# Mutating a nanobody against a Brevundimonas HPt domain

The nanobody covered a largely helical surface of an HPt domain-containing protein from an unclassified Brevundimonas. This patch combined the target's N-terminal tip, a stretch rich in hydrophobic side chains, and a second stretch where small residues sat among basic and aromatic ones.

Target sequence: MTDPIATLRSLFVERCRDDVRDIRRLRERSDMDGLCAIVHRLAGAAGSFGFPDISRAALIVDQHIRYDHEIPEADMERLLALLVELSTATASPPVKGPSTGIG

Starting nanobody: QVQLQESGGGLVQAGGSLRLSCAASRSDIDFTMRIWYRQPPGMQRELVATILDSGKTEIADSVKGRFTISRDRARNTVYLQMNSLKPEDTGVYYCNAYEIPADSGNLYEYWGQGTQVTVSS

Modelled complex:
């Protein structure tokens, strides 16, 4: 049996691919409400599953959209890079690493 | 507040069947995952079955082919159908659920109080 928390964490990671696609689409359309909704959920969910860098990056973007009414382009690109890295790392075949001879 | 309530436990002879229910106190909560655990006498609680909001299920190897998990969305109730019961299935059965609200993303966990299942030989 798969651990339930690990299952939920995996679902969060899988959703990151959809979130990257959706954020890019919403940016192209300047849909500020849609962007705010996604990044706000990401801030909470990433924190719940032990991804504090993603959570903090999402919160920064959320705050700028919410209070400054503009997309913080550099911060958005950092968030997207973190999401892409997380979602592609779990989809890749395991990288063959050195033996675990270190105790 | 949301509460989970198990029902359907009892005494049954080996080879028999039982259907457990776990009803949520509110019908308007969407759970990301619904779970059945059991705790045999004097042993650790163990995972029995899970169902995701998508409908995808997983069943523990020890009960695969005998137990099935299903749900009724309208009543916000999850079921554990237990067939071909054995004495080793004896224990307290607990339901557990996780909620991740789409608007906040925060993780919430809920537990029932348990229902006793006793399988006699």
């Amino acid at each position: 049996m798969t651990d339930p928390i690990a299952t939920l964490r995996s679902l969060f990671v899988e959703r990151c691919r959809d979130d990257v696609r959706d954020i890019r689409r919403l940016r192209e359309r300047s849909d500020m409400d849609g962007l705010c909704a996604i990044v706000h959920r990401l801030a909470g969910a990433a924190g719940s599953f032990g991804f504090p860098d993603i959570s903090r990056a999402a919160l920064i973007v959320d705050q700028h959209i919410r209070y400054d009414h503009e997309i913080p382009e550099a911060d958005m690109e950092r968030l997207l890079a973190l999401l892409v890295e997380l979602s592609t790392a779990t989809a890749s075949p395991p990288v063959k690493g050195p033996s675990t001879g270190i105790g | 507040q949301v509460q989970l309530q198990e029902s359907g436990g009892g005494l049954v002879q080996a080879g028999g069947s039982l259907r457990l229910s776990c009803a949520a106190s509110r019908s308007d909560i969407d759970f990301t995952m619904r779970i059945w655990y059991r705790q045999p006498p004097g042993m650790q609680r163990e995972l029995v079955a899970t169902i995701l909001d998508s409908g995808k299920t997983e069943i523990a190897d020890s009960v695969k082919g005998r137990f099935t998990i299903s749900r009724d969305r309208a009543r916000n109730t999850v079921y554990l159908q237990m067939n071909s019961l054995k004495p080793e299935d004896t224990g307290v059965y607990y339901c557990n659920a996780y909620e991740i609200p789409a608007d906040s993303g925060n993780l919430y966990e809920y537990w029932g109080q348990g229902t006793q299942v006793t399988v006699s030989s």

All structures and binding effects described here were computed, not measured. Residues are numbered sequentially along each chain, not by an antibody scheme. Each variant was compared with the parent sequence, meaning the best design up to that point.

## I100T

In the nanobody's CDR3 loop, I100 rested against the target's F49. With threonine there, the variant was a far poorer predicted binder. It could not be placed reliably on the target. Threonine keeps isoleucine's branching but is smaller and polar, so it probably made a poor partner for the aromatic ring.

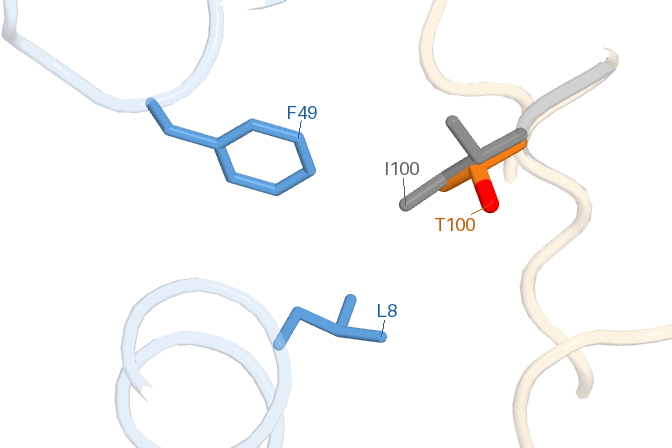
I100T beside target L8 and F49, with the old side chain gray, the new one orange and target residues blue. Each close-up shows one of several predicted models, with close polar atoms joined by dashes; only those that persist from model to model count as bonds in the text.

## A102D

A102, also in CDR3, only grazed the target's R41. Mutation to aspartate was predicted to be very harmful, and the binding geometry became uncertain. An acid near an arginine might suggest a salt bridge, but nothing here supported one, and the cause of the loss remained unclear.

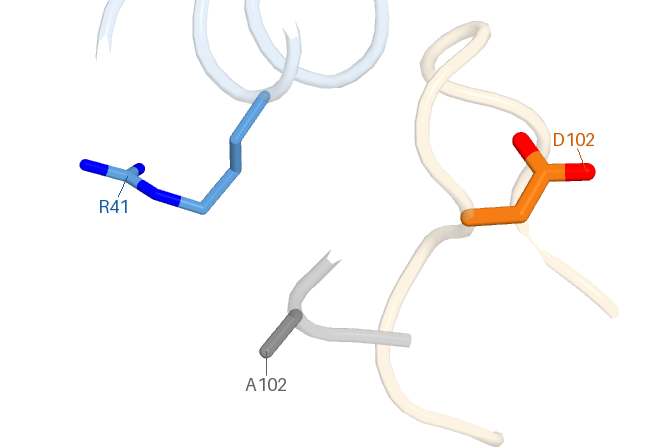
A102D laid onto the parent's pose, with target R41.

## D103T

The neighboring CDR3 residue, D103, lay at the fringe of the target's H40 and R41. Threonine was predicted to strengthen binding, and D103T entered the parent sequence. The new side chain touched the same residues just as lightly, so the contacts did not explain the gain.

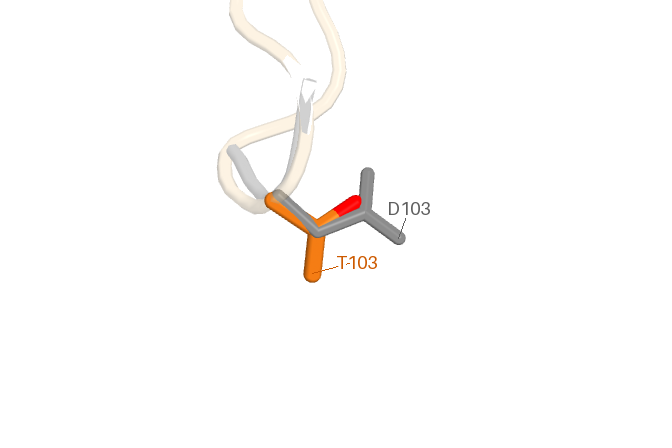
D103T, with no target residue close enough to be drawn.

## I100L

This variant replaced I100, the CDR3 partner of target F49, with its isomer leucine. Predicted binding weakened sharply. Leucine still met F49, and the nanobody's L107 now reached target L8, but the backbone hydrogen bond from nanobody G105 to target A45 disappeared. Moving the branch point may have been enough to shift the loop.

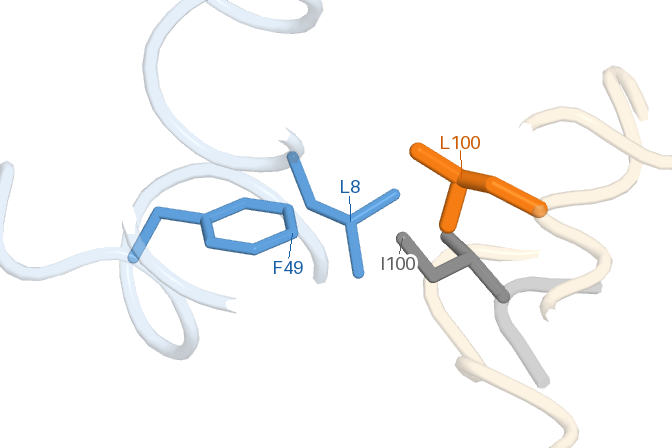
I100L with target L8 and F49.

## I100F

Phenylalanine put an aromatic ring where I100 had leaned on target F49. The result was a much poorer predicted binder. Yet F100 contacted the target's F12, R15, A45 and F49, its backbone hydrogen-bonded to R15, and nanobody L107 again reached L8. More contact did not mean a better fit. Together with the threonine and leucine results, this suggested that the site favored isoleucine's particular shape.

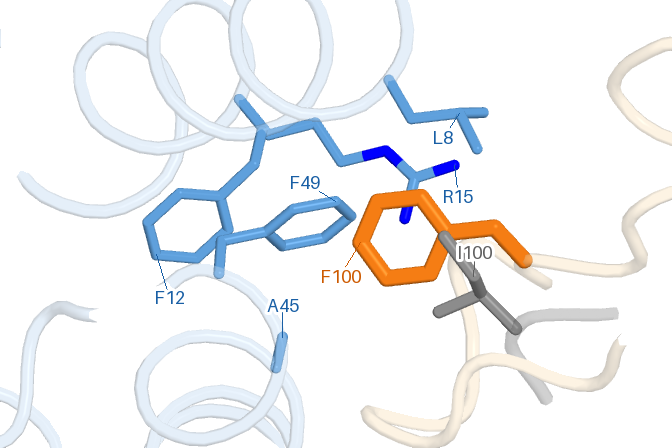
I100F among target L8, F12, R15, A45 and F49.

## G105M

G105 in CDR3 formed a backbone-to-backbone hydrogen bond with target A45. Introducing methionine was predicted to do substantial harm. M105 lay against the target's H40, A43 and G44, and nanobody L107 touched L8, but the hydrogen bond was gone. Glycine, having no side chain, probably let the loop approach the helix closely enough to make that bond.

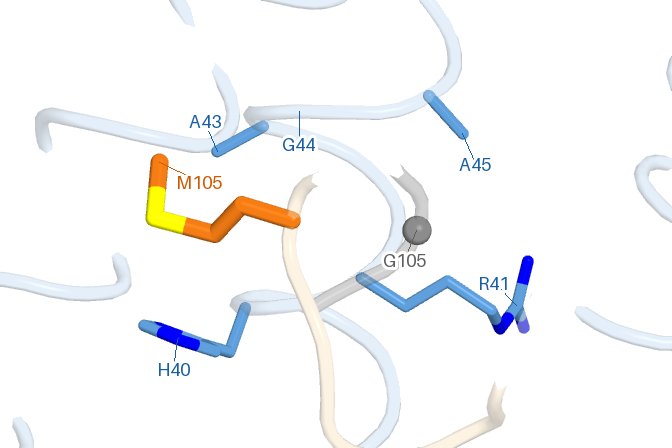
G105M with target H40, R41, A43, G44 and A45.

## G105T

Threonine offered a shorter side chain in place of G105, the backbone partner of target A45. This variant too was a far poorer predicted binder, with no dependable docking arrangement. Even a modest side chain may have crowded the helix or restricted the loop's backbone angles.

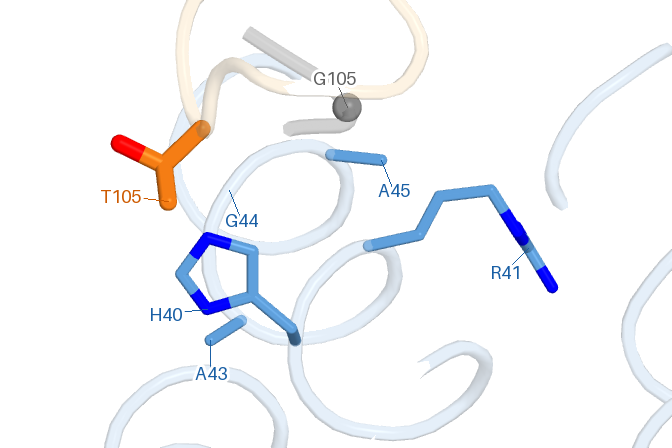
G105T laid onto the parent's pose, with target H40, R41, A43, G44 and A45.

## L107I

The backbone of CDR3 residue L107 hydrogen-bonded to target S48. Switching to isoleucine was predicted to weaken binding greatly, and the complex no longer had a well-defined arrangement. Although the bond came from the backbone, leucine's shape may have helped hold that backbone in place.

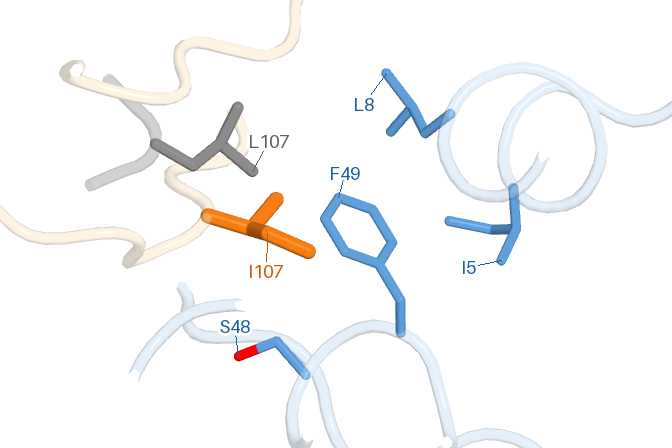
L107I with target I5, L8, S48 and F49.

## L107F

Here phenylalanine replaced L107, whose backbone bonded to target S48. The mutation was predicted to be very harmful. No trustworthy placement emerged, so new contacts could not be assigned. A larger, rigid side chain may have fitted poorly where leucine had sat.

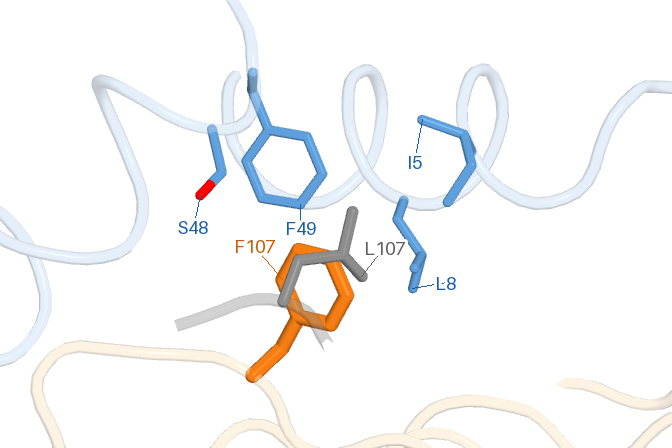
L107F with target I5, L8, S48 and F49.

## L107K

Lysine brought a flexible, positively charged side chain to L107, the partner of target S48. Predicted binding fell steeply, and the nanobody's position was again unresolved. A charge would plausibly be unwelcome near the target's hydrophobic I5, L8 and F49, though charge could not account for the isoleucine and phenylalanine results.

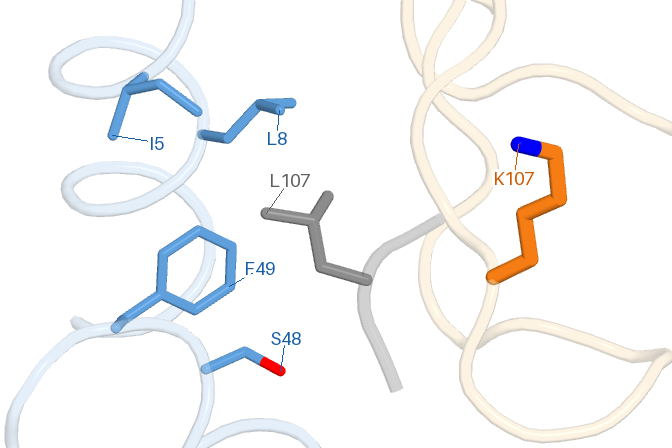
L107K laid onto the parent's pose, with target I5, L8, S48 and F49.

## S104Q

S104 in CDR3 brushed the target's H40, R41, G44 and A45. Lengthening it to glutamine gave a much poorer predicted binder. The same faint contacts persisted and offered no explanation. A small residue may simply have suited this part of the loop.

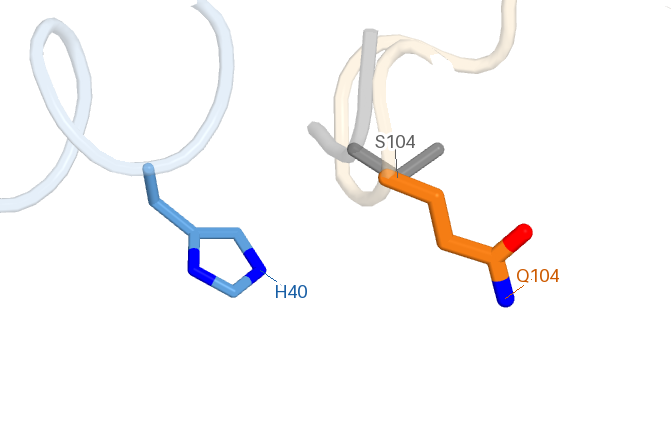
S104Q with target H40.

## Y98I

Near the start of CDR3, Y98 lay against the target's I5 and L8. Isoleucine was predicted to weaken binding severely, leaving the bound arrangement in doubt. Though hydrophobic, it probably could not cover those aliphatic side chains as the longer, broader tyrosine had.

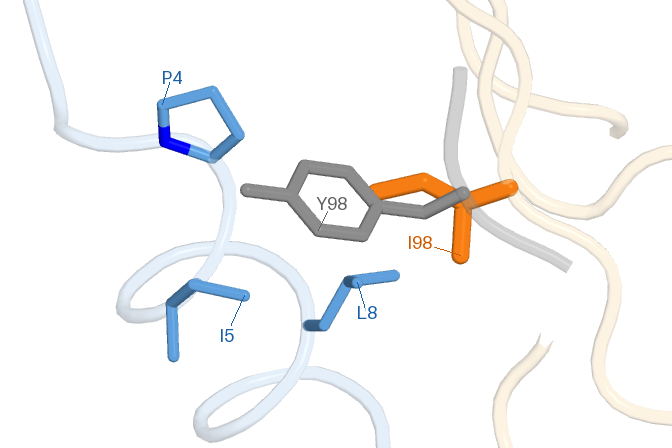
Y98I with target P4, I5 and L8.

## L107Y

Tyrosine placed a hydroxyl-bearing ring at L107, whose backbone bonded to target S48. This was a far poorer predicted binder. Y107 nestled against the target's I5, L8 and F49, but the bond to S48 was lost. As with the other replacements here, a departure from leucine's shape may have unseated the loop.

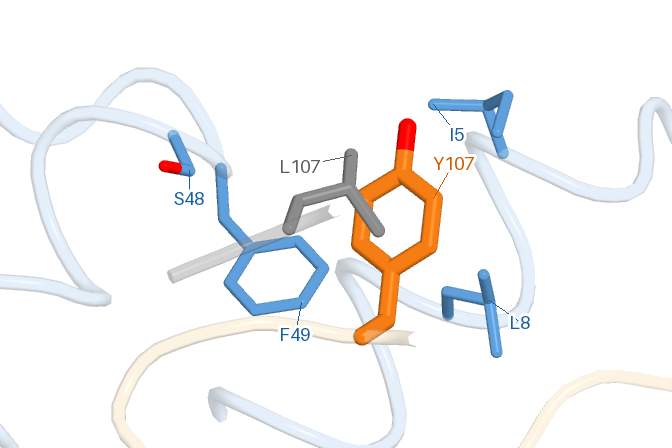
L107Y with target I5, L8, S48 and F49.

## N106V

N106 sat between the two hydrogen-bonding residues of CDR3 and only skimmed the target's G44 and S48. Valine was predicted to be helpful, so N106V joined D103T in the parent sequence. V106 settled against G44, and both flanking hydrogen bonds survived. Glycine leaves a helix surface exposed, and a compact nonpolar side chain probably covered that spot better than asparagine had.

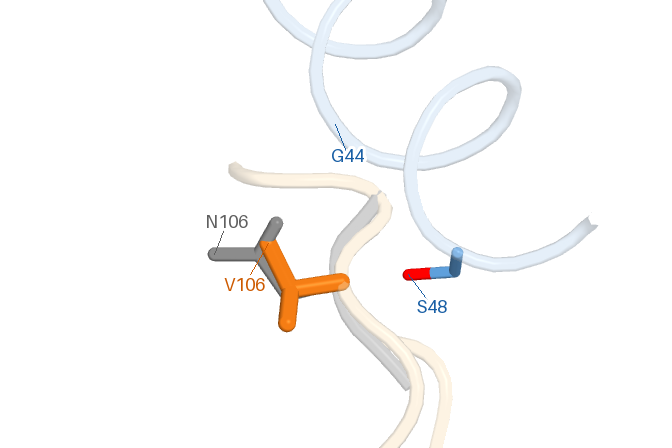
N106V with target G44 and S48.

## T32I

In CDR1, T32 touched the target's L8. Mutation to isoleucine made the nanobody a poorer predicted binder, though the drop was less severe than the earlier losses. I32 still met L8, but nanobody V106 lost its contact with target G44. The extra bulk may have nudged the nanobody enough to loosen CDR3.

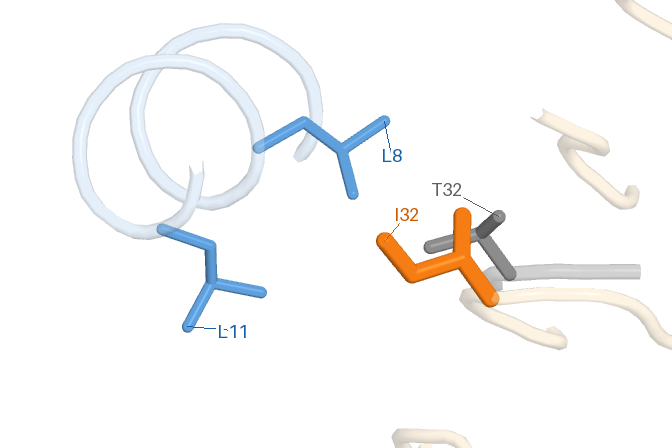
T32I with target L8 and L11.

## G105T alongside V106

Threonine again replaced G105, the backbone partner of target A45, this time in a parent sequence carrying V106. The mutation was once more predicted to be very harmful, and no reliable complex emerged. The neighboring valine apparently did not relieve the loop's preference for glycine.

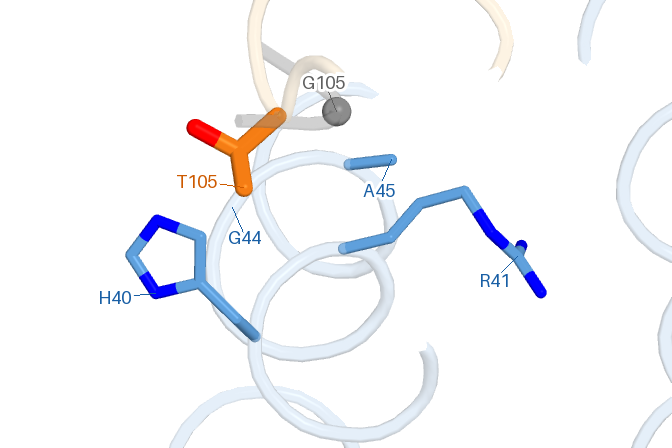
G105T with target H40, R41, G44 and A45.

## What this target wants from a binder

The best design carried D103T and N106V. It was a better predicted binder than the starting nanobody, with an interface modelled at moderate confidence.

Final nanobody: QVQLQESGGGLVQAGGSLRLSCAASRSDIDFTMRIWYRQPPGMQRELVATILDSGKTEIADSVKGRFTISRDRARNTVYLQMNSLKPEDTGVYYCNAYEIPATSGVLYEYWGQGTQVTVSS

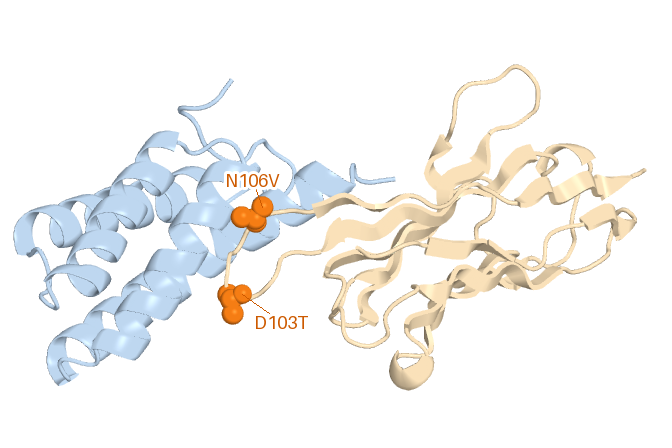
The final complex, with the target pale blue, the nanobody pale orange and the side chains changed from the start as orange spheres.

The predictions favored a closely fitted CDR3. On the nanobody, that meant tyrosine at 98 against target I5 and L8, isoleucine at 100 against F49, glycine at 105 for the backbone bond to A45, and leucine at 107 for the backbone bond to S48. Compact, nonpolar valine at 106 suited target G44. At the interface's edge, the nanobody's A102, T103 and S104, all small and uncharged, were preferred to the alternatives tried.

Outside CDR3, threonine at 32 was favored over isoleucine beside target L8. The nanobody's M33, I35, L47, L52 and A60 gave nonpolar cover to the target's M1, P4, T7, L8 and L11, while its E58 hydrogen-bonded to target T2. These positions were never mutated, so their preferences remained untested.

The predictions argued against adding a side chain at 105, swapping isoleucine and leucine at 100 or 107, and placing aromatic rings, polar groups or charge in those positions. Extra contacts did not pay when the loop's backbone hydrogen bonds were lost.